Engineer: A glutamate on one strand of the target sits ringed by lysine, arginine and serine from the binder. The target is an SMI1/KNR4 family protein from Pseudomonadota, and the binder is an 88-residue minibinder.

The target sequence is: MLALQAPAAIAQRLWPGSTWPAVVPGLMPGHGLPTTEIAGDFVLLDHLAAAQETWGRDAPLAMLGQDWWVFACSGTGDAWLLSRDQQQAVAFLDHGAGPDALPQPLGIDAGQWLQLADLMAQLEAAQDQGLDQGQDVVLQALALMEQLTPGLSAHYPYTLA

The starting design is: GRFTDEDVERLKERVEEALEEGRYEEIALEILRVFEKYRQKRAALSIMSLLFRIARHDDDPEIRERARRAIDMLKDDVKELLKQMKGQ

In silico complex, binder last:
């Protein structure tokens, strides 16, 4: 069955021996987390890749780097944004939404983003095993998104099934 | 899944090799065949994520362009196949 895991437990599993930071700092000196495919739509970027996505030639918005940085990407090239202040707010940016698109806040912080990424990895594993796809696992995932923050399941950018 | 994590890593290596050698059409077709045969969302997204990262970040502009062309060949077909996988 699906379950939310604590961010520190997820981080220890994915990056053994690393200290889970209060901020997911693709752009912060000395953090050292490698690019990591946590789930198909949840790829944490190392700080060089995150800098290239935030300020490089293909950066999605001219003003993006003033308030946000791109700390992760999806399998189809969309961006996960982290606020540059200490709130660690997470937003989503669809790569296909055009040059006038605005970040879409999800109401979660970086730690909750890690929990969401891990939840989606669990869902993907269940679906790939061909275990009962009769929507029980999808309903569990939607309920767990609501546990992270109210309204997350309605604002989540992808179809679960 | 039937297409293992090891298979995904081997395909990623072949993608990198093909793009370096200029064979972007051949590798795009191979990716489509793999996706159609196994129909695994995670594997497909993992391969597409690699292509997007190469297209954006590779040091060689020719390799970036080849990756972009492979994505263009794949993105409409992959979107259609993902719709067919709806209901997982």
């Amino acid at each position: 069955m699906l379950a939310l895991q604590a961010p520190a437990a997820i981080a220890q599993r994915l990056w053994p021996g690393s200290t889970w930071p209060a901020v997911v700092p693709g752009l912060m000196p000395g953090h050292g987390l490698p690019t990591t495919e946590i789930a198909g739509d949840f790829v944490l970027l190392d700080h060089l890749a995150a800098a290239q996505e935030t300020w490089g030639r293909d950066a999605p918005l001219a003003m993006l780097g003033q308030d946000w940085w791109v700390f992760a990407c999806s399998g189809t090239g969309d961006a996960w944004l982290l606020s540059r202040d200490q709130q660690q707010a997470v937003a989503f940016l669809d790569h296909g939404a055009g040059p006038d698109a605005l970040p879409q806040p999800l109401g979660i912080d970086a730690g909750q983003w890690l929990q969401l990424a891990d939840l989606m990895a669990q869902l993907e594993a269940a679906q790939d095993q061909g275990l009962d796809q009769g929507q029980d696992v999808v309903l569990q995932a939607l309920a767990l998104m609501e546990q992270l923050t109210p309204g997350l399941s309605a604002h989540y950018p992808y179809t679960l099934a | 899944g039937r297409f293992t994590d090891e298979d995904v890593e081997r395909l990623k290596e072949r993608v990198e090799e093909a793009l370096e050698e200029g064979r972007y059409e051949e590798i795009a077709l191979e990716i489509l065949r793999v996706f159609e045969k196994y129909r695994q969302k995670r594997a497909a997204l993992s391969i597409m994520s690699l292509l997007f990262r190469i297209a954006r970040h590779d040091d060689d502009p020719e390799i970036r362009e080849r990756a972009r062309r492979a994505i263009d060949m794949l993105k409409d077909d992959v979107k259609e196949l993902l719709k067919q996988m709806k209901g997982q």

Analyst: That glutamate is target E37. It forms salt bridges with binder K12 and R53, and hydrogen bonds with binder S46 and, through its backbone, R42. All structures and binding outcomes here are computed predictions, not measurements.

Engineer: What does K to Y at position 75 do to binding?

Analyst: It greatly weakens predicted binding. Binder K75, on helix 4, has no steady contact with the target, yet with tyrosine there the binder has no reliable placement. The contacts don't explain the loss. The starting design remains the running best.

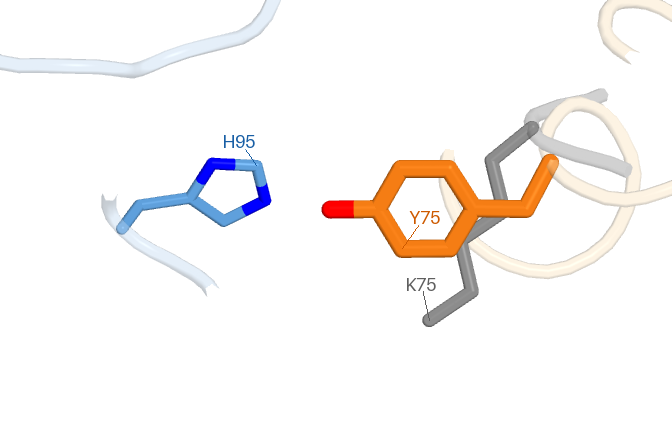
K to Y at position 75, overlaid on the earlier pose near target H95, with the old side chain gray, the new one orange and target residues blue. Throughout, dashed lines are the polar contacts of just the one model drawn; the text goes by what most predictions agree on, which may be fewer bonds.

Engineer: Any binding benefit from R to H at position 64?

Analyst: None, it's a large predicted liability. Binder R64, on helix 4, lies close to target R57, so removing its positive charge might seem helpful. But with histidine the complex becomes uncertain. Arginine's length, or its charge near a generally acidic site, may outweigh the local repulsion.

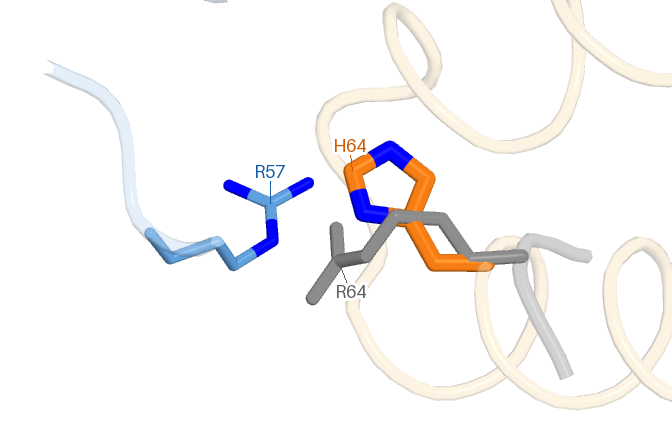
R to H at position 64, overlaid on the earlier pose beside target R57.

Engineer: Describe how a variant with R to E at position 56 and H to N at position 57 binds compared with the running best.

Analyst: It is predicted to bind far more weakly. Both positions are on helix 3. Binder R56 forms a salt bridge with target E53, and rests against target G77 while hydrogen bonding to its backbone. Binder H57 lies against target Q52 and E53 and hydrogen bonds to the latter. The variant has no dependable pose, and this trial alone can't divide the blame.

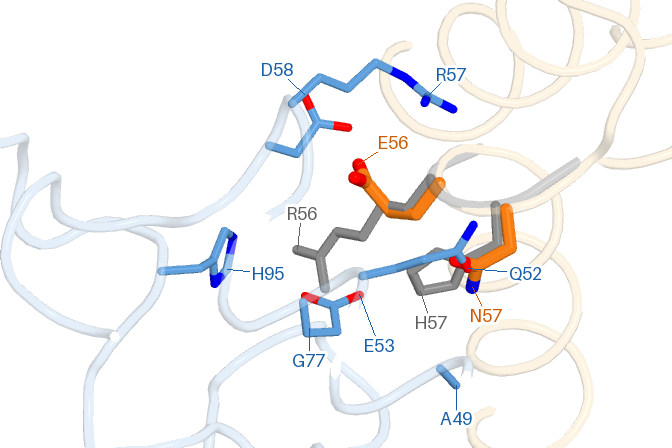
R to E at position 56 and H to N at position 57, overlaid on the earlier pose near target Q52, E53 and G77.

Engineer: Is R to E at position 56 alone worse at binding than the running best?

Analyst: Yes, far worse in the prediction. Even with binder H57 intact, no clear binding arrangement emerges. Glutamate probably turns the attraction to target E53 into repulsion, and it can't donate a hydrogen bond to the backbone of target G77.

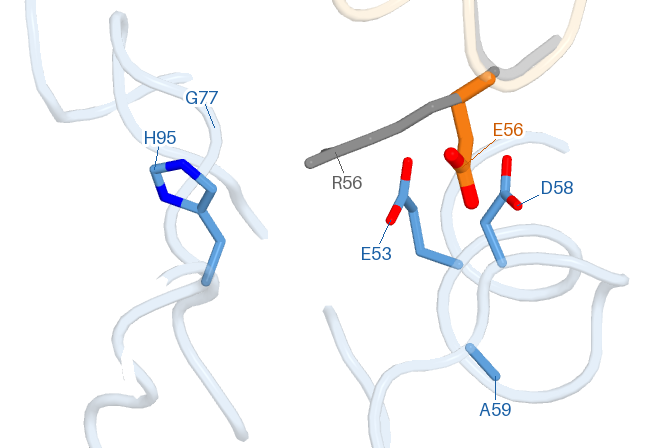
R to E at position 56, overlaid on the earlier pose near target E53, D58 and G77.

Engineer: After R to Y at position 53, how well does this binder bind?

Analyst: Much less well than before, by the prediction. Binder R53, on helix 3, forms a salt bridge with target E37, and the tyrosine variant can't be placed with confidence. A neutral ring is likely a poor replacement for a flexible, positive side chain beside that glutamate.

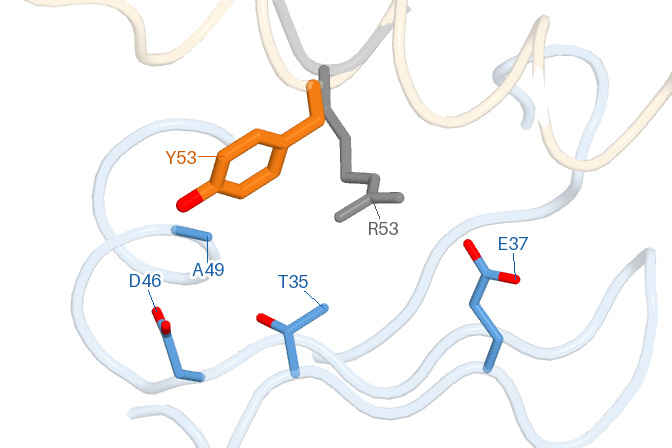
R to Y at position 53, overlaid on the earlier pose near target T35, E37, D46 and A49.

Engineer: Weaker or stronger: the binder with F to H at position 52?

Analyst: Neither, predicted binding is about the same. Binder F52, on helix 3, lies against target T76 and G77, and histidine does too. A flat ring seems to serve on this loop even when it is more polar. The running best keeps phenylalanine.

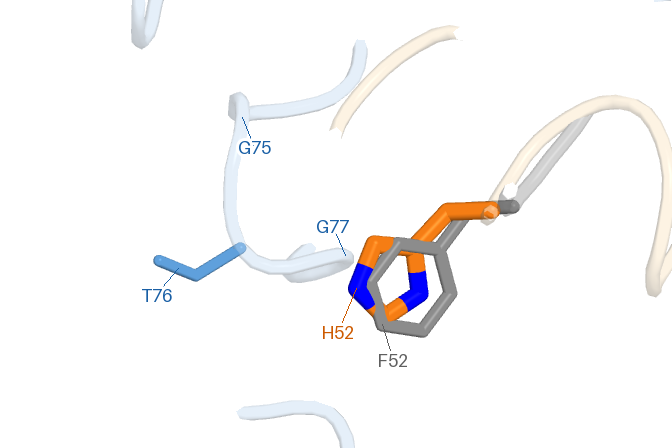
F to H at position 52, with target G75, T76 and G77.

Engineer: What does R to K at position 56 do to binding?

Analyst: It weakens predicted binding, though less severely than glutamate does. Lysine keeps the positive charge, but the pose is still uncertain. Charge appears to be only part of the job: arginine's longer, branched end can engage target E53 and the G77 backbone together, which lysine may struggle to do.

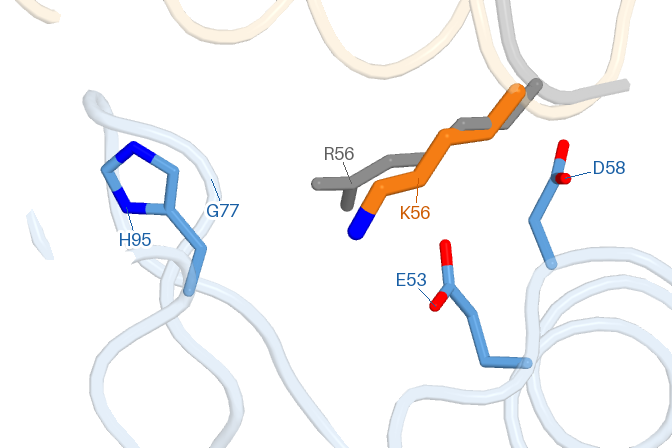
R to K at position 56, with target E53, D58, G77 and H95.

Engineer: Any binding benefit from R to N at position 42?

Analyst: None, the computed loss is large. Binder R42, on helix 3, hydrogen bonds to the backbone of target E37, leans on target A39 and forms a salt bridge with target E124. The variant finds no convincing position. Short, neutral asparagine presumably can't span that strand and helix.

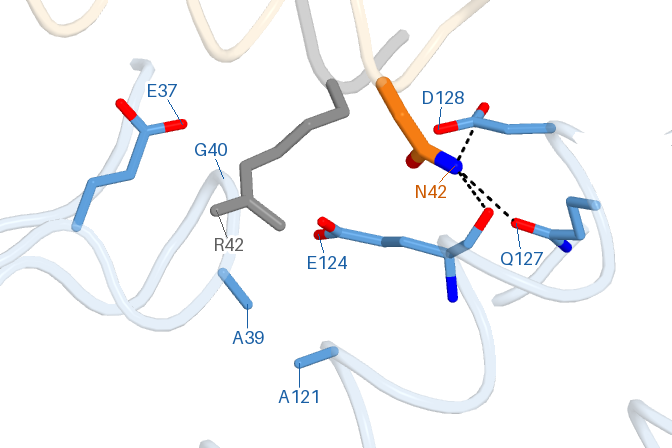
R to N at position 42, with target E37, A39 and E124.

Engineer: Describe how the variant with Q to H at position 88 binds compared with the running best.

Analyst: It is expected to bind about equally well. Binder Q88, at the chain's end, makes a backbone hydrogen bond to target Q127. Histidine instead hydrogen bonds to target D41 and touches target T76 and Y158, while the backbone of binder G87 bonds to target T159. The tail seems to change partners for no net gain, so the substitution isn't kept.

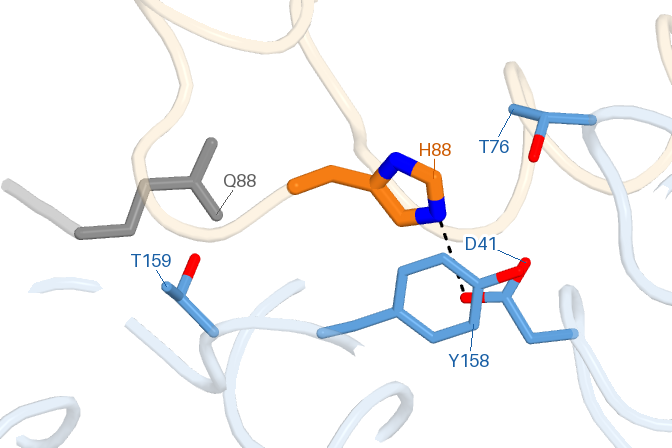
Q to H at position 88, with the old binder overlaid on the new pose near target D41, T76, Y158 and T159.

Engineer: Is the variant with G to Y at position 1 worse at binding than the running best?

Analyst: Yes, it's predicted to be worse. Binder G1, in the opening loop, has no lasting target contact, and with tyrosine the binder's placement is unresolved. The contacts offer no explanation.

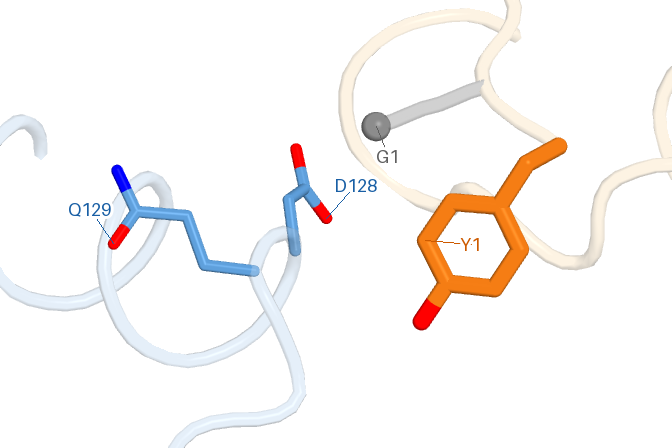
G to Y at position 1, overlaid on the earlier pose near target D128 and Q129.

Engineer: After L to F at position 82, how well does this binder bind?

Analyst: Better than before, according to the prediction, and it becomes the running best. Neither residue makes steady target contact from this helix 4 position. The pose shifts, however, and binder K86 comes to rest against target Y158. The larger ring may act indirectly, by changing how the end of the helix sits.

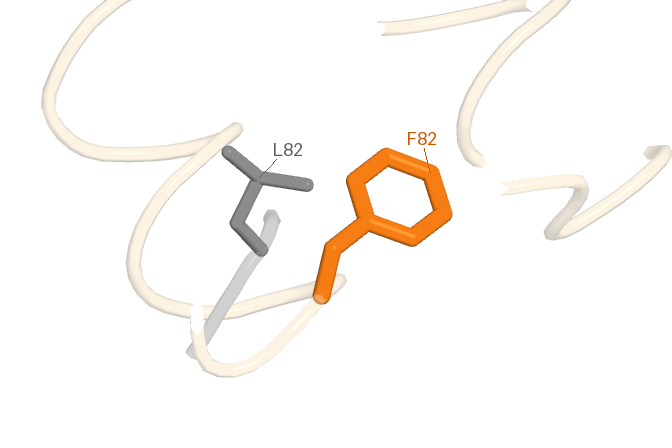
L to F at position 82, with no target residue close enough to be drawn.

Engineer: Weaker or stronger: that binder with S to F at position 49 and M to K at position 85?

Analyst: Stronger, as modelled, and both substitutions are carried forward. Binder S49, on helix 3, shares a backbone hydrogen bond with target G75. Phenylalanine keeps it and settles against target V43, L45, C73 and G75, a largely nonpolar patch that suits an aromatic ring.

In the binder's tail, M85 only grazes target P157, Y158 and T159, whereas lysine lies along target Y158 and forms salt bridges with target D78 and D94. Binder R53 also gains contact with target A49, a hydrogen bond to Q52 and a salt bridge with E53. Both substitutions make chemical sense, but neither can be credited separately.

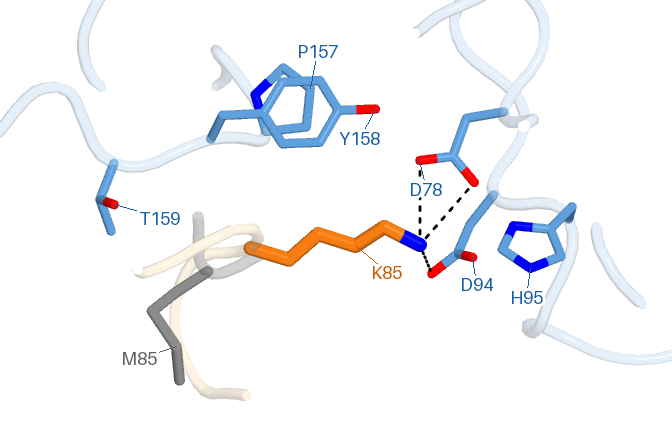
M to K at position 85, with target D78, D94 and Y158.

Engineer: What do F to Q at position 49 and K to L at position 85 do to binding?

Analyst: Together they sharply weaken predicted binding, so neither is kept. Binder Q49 retains the backbone bond and still touches target C73 and G75, but loses target V43 and L45. Binder L85 gives up the salt bridges and makes only a backbone hydrogen bond with target T159. The new contacts of binder R53 go too. Polarity looks mismatched at both positions, though their shares of the loss are unknown.

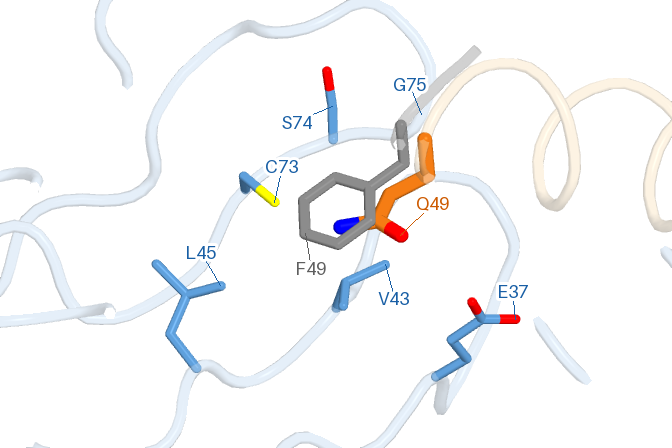
F to Q at position 49, with target V43, L45, C73 and G75.

Engineer: Any binding benefit from R to M at position 56?

Analyst: None, it's a major predicted liability, leaving no trustworthy pose. Methionine is long but offers neither a charge for target E53 nor a hydrogen bond donor for target G77. Alongside glutamate and lysine, it suggests that positive charge helps here and arginine's geometry adds to it.

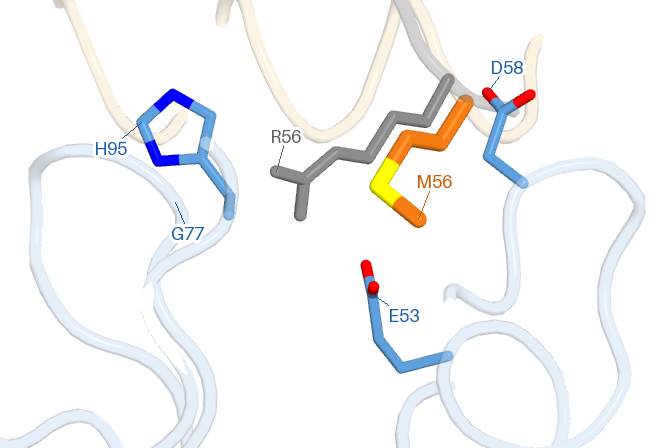
R to M at position 56, overlaid on the earlier pose near target E53, D58 and G77.

Engineer: Describe how a variant with L to I at position 45 and K to L at position 86 binds compared with the running best.

Analyst: It is predicted to bind far more weakly, with no settled placement. Binder L45, on helix 3, fits against target G40 and G75. Binder K86, in the tail, hydrogen bonds to the backbones of target S153, A154, Y156 and P157, and lies against P157 and Y158. Isoleucine's branch near the backbone may fit the glycines poorly, and leucine lacks lysine's hydrogen bonding tip. Either or both could be responsible.

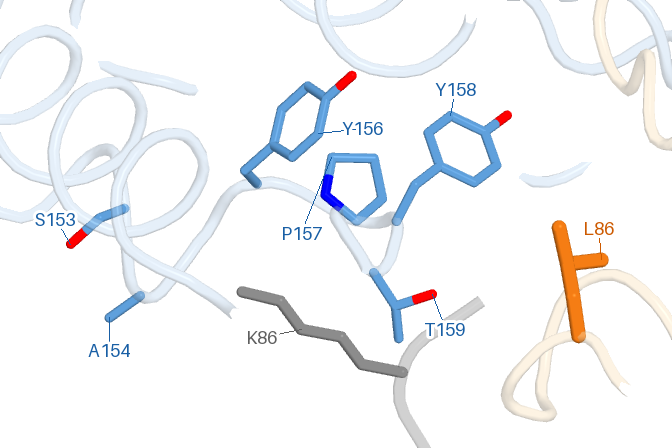
K to L at position 86, overlaid on the earlier pose near target S153, A154, Y156, P157 and Y158.

Engineer: Is K to Y at position 75, made on the present running best, worse at binding?

Analyst: No, it's predicted to be better, and it is kept. Binder K75 still has no steady partner, while tyrosine hydrogen bonds to the backbone of target T76 and rests against target H95. Binder K41 gains a hydrogen bond to the backbone of target T159, binder R56 gains one to target H95, and binder F49 reaches target T35. In exchange, binder F49 and Q84 lose their backbone bonds with target G75 and T159, and binder K85 loses its salt bridge with target D78.

The same substitution is very harmful in the starting design, so the intervening changes may position helix 4 where tyrosine can use both its ring and its hydroxyl.

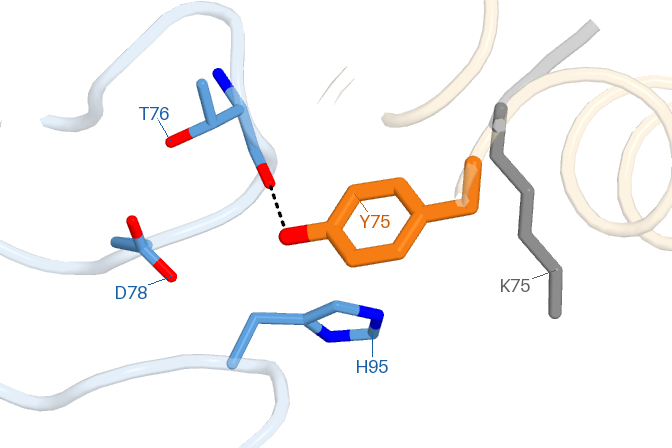
K to Y at position 75, with target T76, D78 and H95.

Engineer: Which design is best overall?

Analyst: The one combining S to F at position 49, K to Y at position 75, L to F at position 82 and M to K at position 85. It is predicted to bind far better than the start, with a confidently modelled interface.

Its sequence is: GRFTDEDVERLKERVEEALEEGRYEEIALEILRVFEKYRQKRAALSIMFLLFRIARHDDDPEIRERARRAIDMLYDDVKELFKQKKGQ

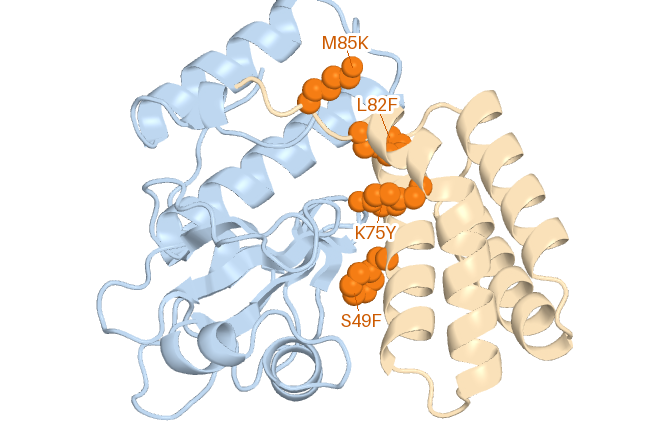
The whole final complex, with the target pale blue, the binder pale orange and side chains that differ from the start as orange spheres.

Engineer: What does this target want from a binder?

Analyst: The predictions favor a helix 3 that meets the target's acids with arginine: binder R42 at target E124 and the E37 backbone, and binder R53 and R56 at target E53. Binder K12, S46 and H57 add polar contacts, though none is tested alone. Between the arginines they favor close packing, with binder L45 on the target's glycines, F49 on target V43 and L45, and a ring at position 52, where phenylalanine and histidine are comparable.

Further along the binder, they favor F82, apparently indirectly, and Y75 against target T76 and H95, though only in the design carrying the other kept substitutions. Lysine in the tail seems to suit target D78 and D94, a role that binder K83 fills in the final complex.

They disfavor replacing the binder's arginines at 42, 53, 56 or 64, even with lysine at 56, and putting tyrosine at position 1. They also disfavor trading a tail lysine for leucine while altering the hydrophobic side chain at binder position 45 or 49.